Biochemist: A glutamate sits among the hydrophobic side chains of a helix on our target, the dynein light chain from Eucestoda, and a nanobody is modelled against that surface.

The target sequence is: MPHQKAVVKTTDMPDDMQQFVVEVAFAAIKTGADNQGIASYVRDAVRHEYPGNWHCIVGTNFGSEVIHGKRGLIFFKLDKHGILLFRTV

The starting nanobody is: EVQLVESGGGLVQPGGSLRLSCAASGFTFSKRPMSWVRQAPGKGLEWVAVILNNGGLKDYVDSVKGRFTISRDNAKKSLYLQMNSLRAEDTAVYYCARLQYKQNEDGTLPLVRGQGTLVTVSS

A model of the two together, with the target as the first chain:
């Protein structure tokens, strides 16, 4: 089992929150879900643990610009999956 | 310090069952996905099963689907693997594991695991 690699591009989350999100995203990818399934899964897991209205976008190549709440933004890559997760309000 | 301690391995005949347990400490168990991985003699590590922090989503390597069940008890900080209809190819050391992302590393998600518990399936 080789090491998997995550590259966090942008975030304002504290370290333990980043750790939770990245680890949940890896678990979602292991289920073999498509991009929509990964996004739904990550959003559901995060909203169970942290308050707010959460949104998640998963793709291989996209730009984004969002307005987000405090400590409520992360964009990271897991292999070719780009994962944007952000909270409004 | 993160600690994972596996138990419940042993010798069993083909078609038999075993239940593995894992006691976790040193981290917020209820907030982390957990996995079972195994290493057969002379082979590399193989991912066996994963379970999310809330227990809702589970997945397995194809060779064990329908035979193995991963579960967790967050109040007891425990992870389980129920193994039914065991086959000789299931013989391995089984490890309770989690991926651990650390900011300020090279982005590698090392697999944190215990010392393992041996399962031998033999006539």
């Amino acid at each position: 089992m080789p090491h998997q690699k995550a590259v966090v591009k942008t975030t304002d989350m504290p370290d333990d929150m980043q750790q939770f999100v990245v680890e949940v995203a890896f678990a979602a990818i292991k289920t073999g879900a498509d991009n929509q399934g990964i996004a739904s899964y990550v959003r559901d897991a995060v909203r169970h643990e942290y308050p707010g209205n959460w949104h998640c976008i998963v793709g291989t190549n996209f730009g984004s610009e969002v307005i987000h709440g405090k400590r409520g933004l992360i964009f990271f890559k897991l292999d070719k999956h780009g994962i944007l997760l952000f909270r409004t309000v | 310090e993160v600690q994972l301690v596996e138990s419940g391995g042993g010798l069993v005949q083909p078609g038999g069952s075993l239940r593995l347990s894992c006691a976790a400490s040193g981290f917020t168990f209820s907030k982390r996905p957990m996995s079972w991985v195994r290493q057969a003699p002379g082979k590399g590590l193989e991912w066996v099963a994963v379970i999310l922090n809330n227990g809702g989503l589970k997945d397995y390597v194809d060779s064990v689907k329908g035979r193995f069940t991963i579960s967790r008890d967050n109040a007891k900080k425990s992870l389980y693997l129920q193994m039914n209809s065991l086959r000789a190819e299931d013989t391995a050391v089984y490890y309770c594991a989690r991926l651990q992302y650390k900011q300020n590393e090279d982005g590698t998600l090392p697999l944190v695991r215990g010392q393992g518990t041996l399962v031998t399936v033999s006539s």

How do they meet?

Structural biologist: Every structure and binding outcome here comes from computation, not from measurement. Numbering is sequential along each chain, with no antibody scheme. That glutamate, target Glu23, forms salt bridges with binder Arg32 and Arg98. CDR2 lies against target Phe20, Thr31 and Tyr41, while CDR3 makes backbone hydrogen bonds with target Gln4 and Ala6.

Biochemist: The first candidate is Q100E+Q103P, in the binder's CDR3. How does it fare?

Structural biologist: It ranks lower than the start. Binder Gln100 only grazes target Gln19 and Glu23, and binder Gln103 grazes target Asp15. The variant cannot be placed reliably. A new negative charge near target Glu23 may be unfavorable, but the two changes are not separated.

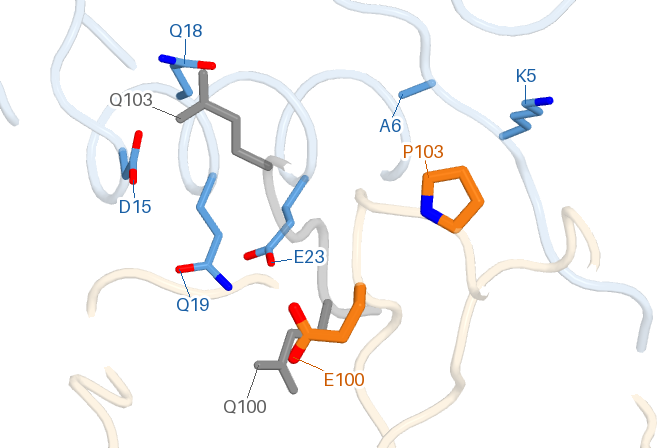
Q100E+Q103P is overlaid on the earlier pose, with old side chains gray, new ones orange, and target residues, including Asp15, Gln19 and Glu23, blue. These views use one predicted model apiece and draw its polar contacts as dashes; some don't hold up in repeat predictions, and the text doesn't count them.

Biochemist: What about L52F+Q103L?

Structural biologist: Computed binding goes down. Binder Leu52, in CDR2, originally rests against target Tyr41, and the variant has no dependable pose. Phenylalanine might be too bulky there, though the leucine replacing binder Gln103 could also matter.

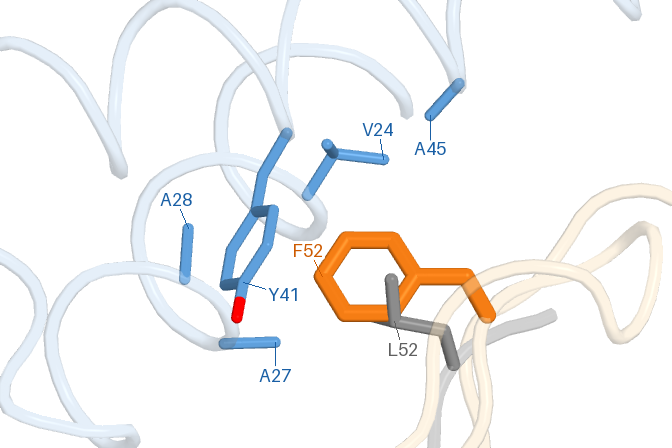
L52F is shown with target Val24, Ala27, Tyr41 and Ala45.

Biochemist: And N53P alone, in CDR2?

Structural biologist: It ranks about level, so the start remains the best design so far. Proline keeps the asparagine's contact with target Phe20 but loses its hydrogen bond to target Glu49, suggesting that this bond is dispensable.

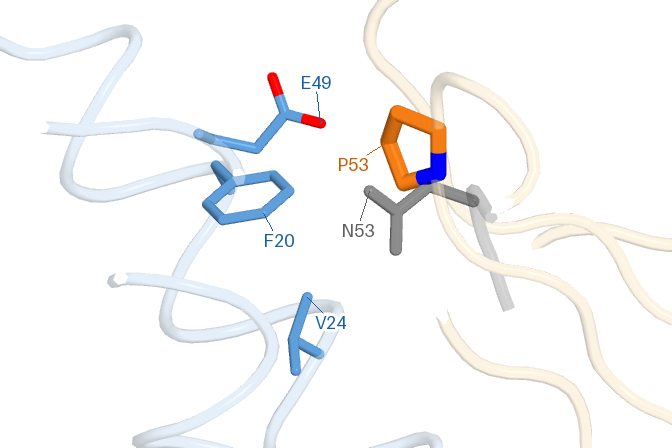
N53P appears beside target Phe20, Val24 and Glu49.

Biochemist: How does R32K+D59Y, spanning CDR1 and CDR2, compare?

Structural biologist: It ranks higher, and both changes carry forward. Binder Lys32 keeps the salt bridge to target Glu23 but gives up arginine's contacts with target Gln19. Where binder Asp59 meets only target Thr31, the tyrosine also reaches target Ala33 and Tyr41. The pose shifts, bringing binder Val50 against target Ala27 and Tyr41 and breaking the salt bridge from binder Arg98. Broader coverage by an aromatic ring is a plausible benefit, although this pair alone cannot assign credit.

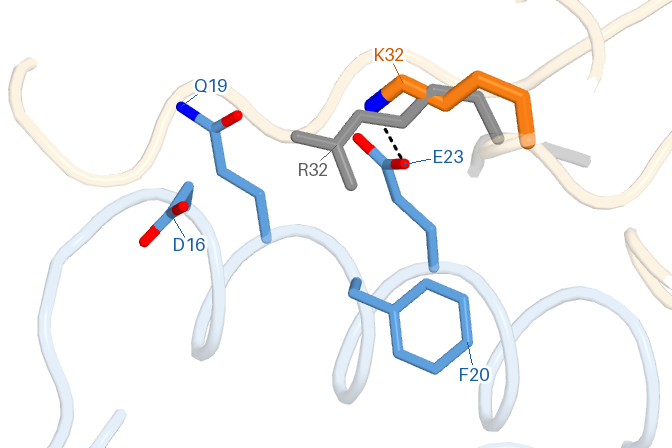
R32K is drawn with target Gln19, Phe20 and Glu23.

Biochemist: What happens with N54L+L109P?

Structural biologist: This candidate ranks lower than the best design so far. In CDR2, Asn54 hydrogen bonds to target His48, whereas leucine merely brushes target Glu49. In CDR3, Leu109 makes a backbone hydrogen bond with target Gln4 and contacts target Lys5, Ala6, Val22, Glu23 and Phe26. Proline, which has no backbone amide hydrogen to donate, retains only the Phe26 contact. Either loss could explain the drop.

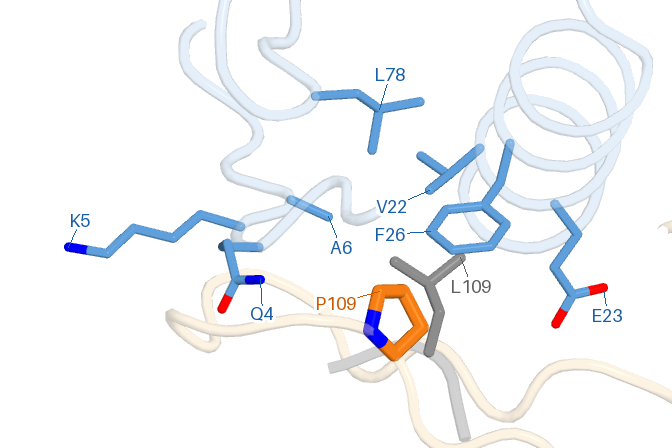
L109P is shown among target Gln4, Ala6, Val22 and Phe26.

Biochemist: And G107L, in CDR3?

Structural biologist: Computed binding goes down. Leucine preserves glycine's backbone hydrogen bond with target Ala6 and adds packing there. However, binder Leu99, Gln103 and Leu109 lose packing against target Ala27, Asp15 and Glu23, respectively. Glycine may permit a loop shape that seats those neighbors better.

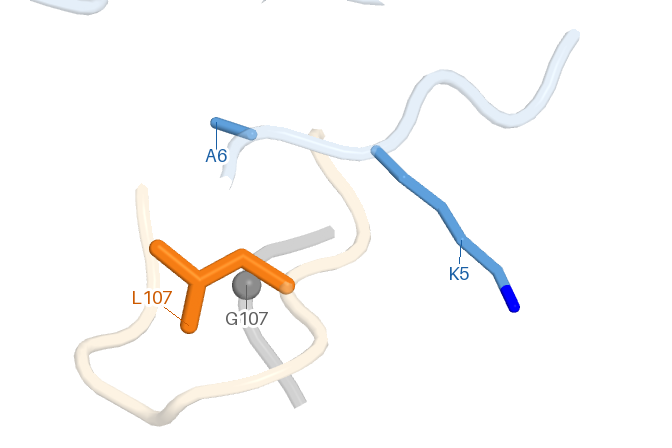
G107L appears next to target Lys5 and Ala6.

Biochemist: Where does K31F+N53V land?

Structural biologist: Lower in the ranking. Lys31 in CDR1 has no consistent partner, and phenylalanine there reaches target Phe20 and Glu49. Meanwhile, binder Asn53 contacts both and hydrogen bonds to that glutamate, while valine only skims target Phe20 and Ala45. Binder Val50 also loses target Tyr41. The new aromatic contacts apparently fail to offset the losses.

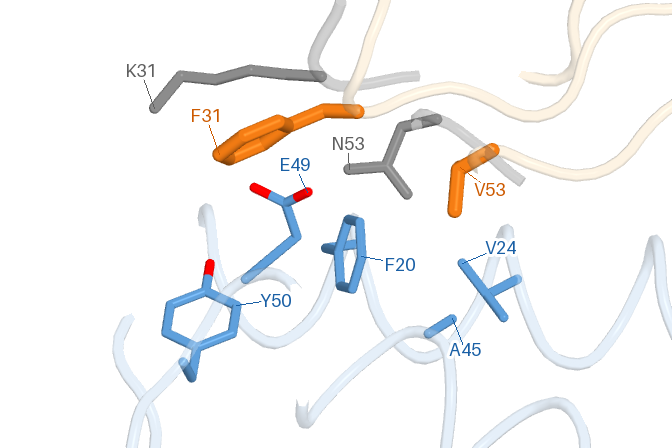
K31F+N53V is drawn with target Phe20, Ala45 and Glu49.

Biochemist: What does L52N+Y59D do?

Structural biologist: It ranks far lower. Binder Leu52 and Tyr59 both lean on target Tyr41, with further contacts to target Ala45 and Thr31, respectively, and the variant yields no trustworthy pose. An amide and a carboxylate probably suit this largely nonpolar patch poorly.

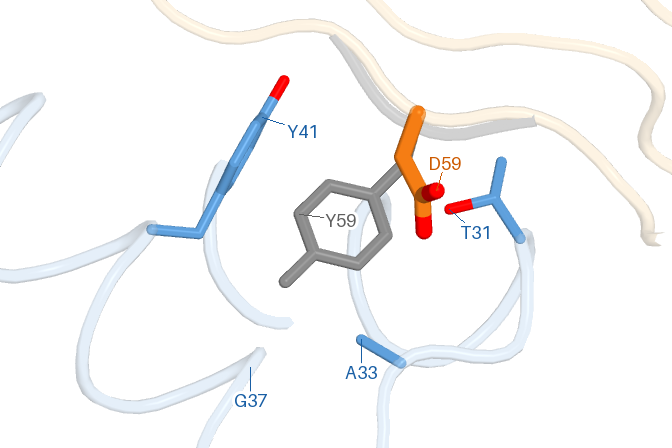
Y59D is overlaid on the earlier pose near target Thr31, Ala33 and Tyr41.

Biochemist: How about S35K, at the end of CDR1?

Structural biologist: Computed binding goes down sharply. Binder Ser35 makes only glancing contact with target Ala27, and the lysine variant cannot be positioned with confidence. A long, charged side chain likely lacks room there. Light contact need not mean free space.

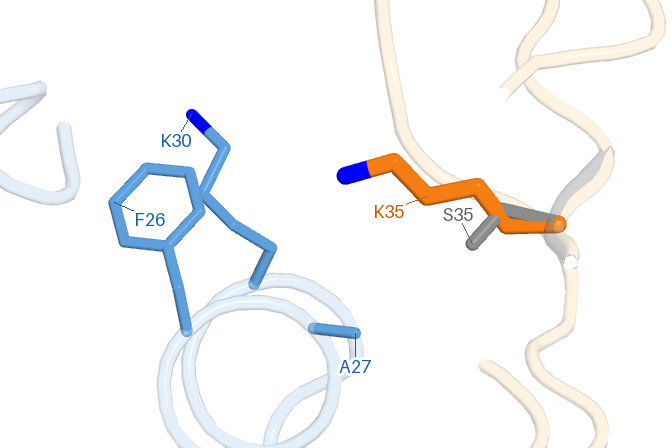
S35K is overlaid on the earlier pose beside target Phe26, Ala27 and Lys30.

Biochemist: What comes of N53P+Q103P?

Structural biologist: Computed binding goes up, making this the best design so far. Binder Pro53 keeps target Phe20 and loses target Glu49. Binder Gln103 by now hydrogen bonds to target Asp15, Gln18 and Gln19, and proline sits against the same residues without those bonds. Binder Tyr101 gains a backbone hydrogen bond to target Gln19. The prolines may stiffen their loops in useful shapes. The earlier neutral result for N53P hints that Q103P contributes, but the background differs.

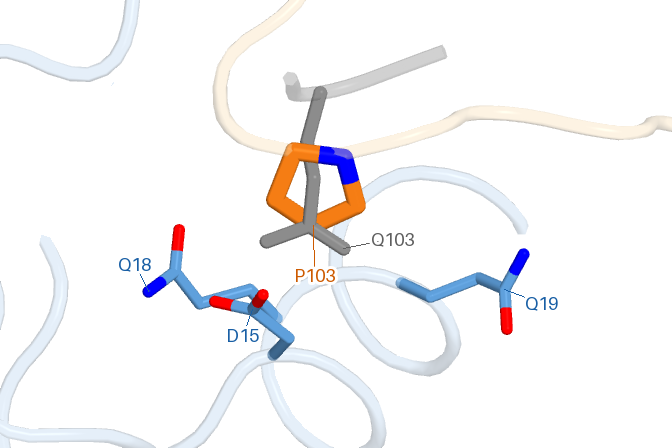
Q103P is shown with target Asp15, Gln18 and Gln19.

Biochemist: With both prolines kept, how does L52D+Y59P do?

Structural biologist: It ranks lower. Binder Leu52 lies against target Tyr41 and Ala45, while aspartate hardly reaches target Tyr41 and His48. Binder Pro59 still meets target Thr31 and Tyr41, as the tyrosine does. Lost hydrophobic packing at position 52 is a reasonable explanation, though proline may share the blame.

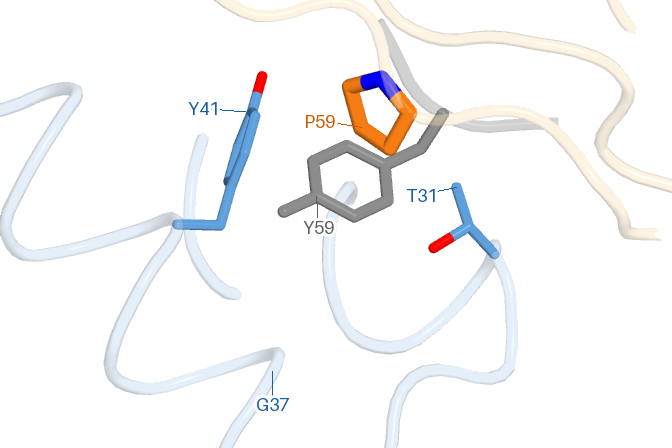
Y59P appears with target Thr31, Gly37 and Tyr41.

Biochemist: And G107V+T108W?

Structural biologist: That pair ranks lower. Valine loses the backbone hydrogen bond between binder Gly107 and target Ala6, and tryptophan contacts target Gln4 where binder Thr108 contacts target Lys5. This fits a preference for glycine at 107, although the tryptophan's effect is not isolated.

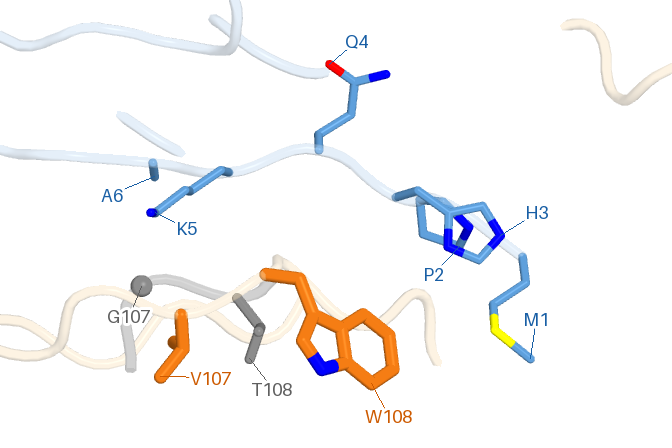
G107V+T108W is drawn alongside target Gln4, Lys5 and Ala6.

Biochemist: What is the result for Q100T?

Structural biologist: Computed binding is essentially unchanged, so binder Gln100 stays. Both side chains only brush target Glu23. A hydrogen bond from binder Asn104 to target Asp15 disappears at little apparent cost.

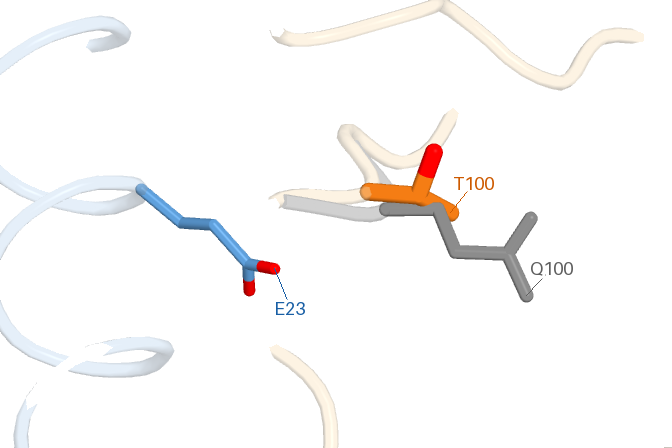
Q100T is shown near target Glu23.

Biochemist: And L111N, toward the end of CDR3?

Structural biologist: It ranks far lower. Neither side chain has a persistent target contact, so direct contacts don't explain it. Elsewhere, binder Tyr101 leaves target Gln19 for target Gln4, Phe26 and Leu78, suggesting that the leucine supports the loop's arrangement.

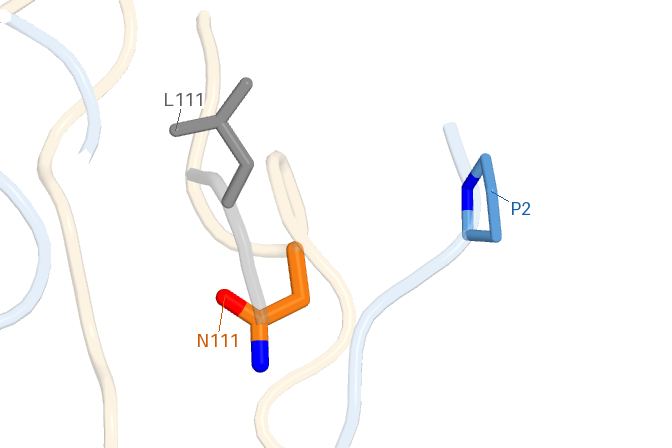
L111N appears with target Pro2.

Biochemist: How does P33L, in CDR1, compare?

Structural biologist: It ranks higher and is kept. Binder Pro33 scarcely reaches target Glu23 and Val24, while leucine settles against that valine, plausibly filling hydrophobic space. Contacts also move nearby: binder Leu52 gains target His48, and both it and binder Leu57 lose target Tyr41.

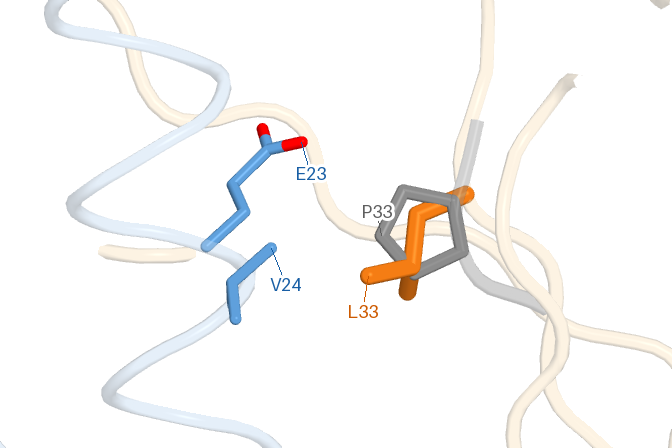
P33L is drawn beside target Glu23 and Val24.

Biochemist: What about K32R?

Structural biologist: The ranking holds about steady, and lysine stays. Either residue forms the salt bridge with target Glu23. That suggests D59Y drives the earlier gain from R32K+D59Y, though other positions now differ.

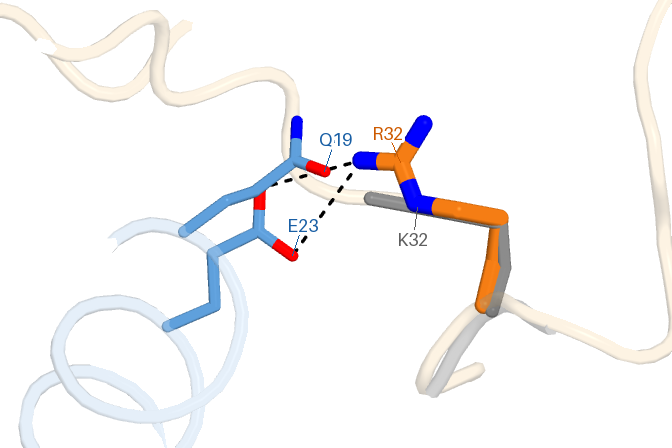
K32R is shown with target Gln19 and Glu23.

Biochemist: Which design is best overall?

Structural biologist: The one carrying R32K+P33L+N53P+D59Y+Q103P. It ranks far higher than the start, and its interface is predicted with confidence.

Its sequence is: EVQLVESGGGLVQPGGSLRLSCAASGFTFSKKLMSWVRQAPGKGLEWVAVILPNGGLKYYVDSVKGRFTISRDNAKKSLYLQMNSLRAEDTAVYYCARLQYKPNEDGTLPLVRGQGTLVTVSS

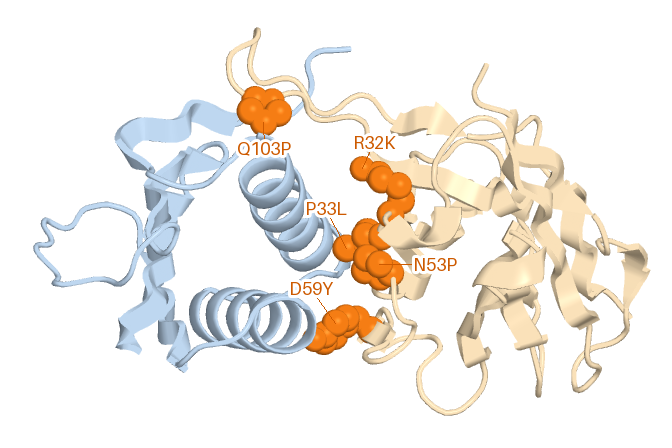
The whole final complex has the target in pale blue and the binder in pale orange, with side chains that differ from the start as orange spheres.

Biochemist: So what does this target want from a binder?

Structural biologist: The predictions favor lysine or arginine at binder position 32, facing target Glu23, with hydrophobic packing around it. Binder Leu33 covers target Val24, binder Leu52 and Pro53 meet target Phe20, and binder Tyr59 lies against target Tyr41.

In CDR3, the favored design sets Tyr101 and Pro103 along the target helix around Gln19, with Gly107 bonded to the backbone of target Ala6 and Leu109 against target Phe26. Binder Leu111 appears to matter indirectly.

The predictions disfavor lysine at binder position 35, asparagine at 111 and bulk at 107. On evidence from paired changes only, they also argue against polar residues or phenylalanine at 52, aspartate at 59, glutamate at 100 and proline at 109.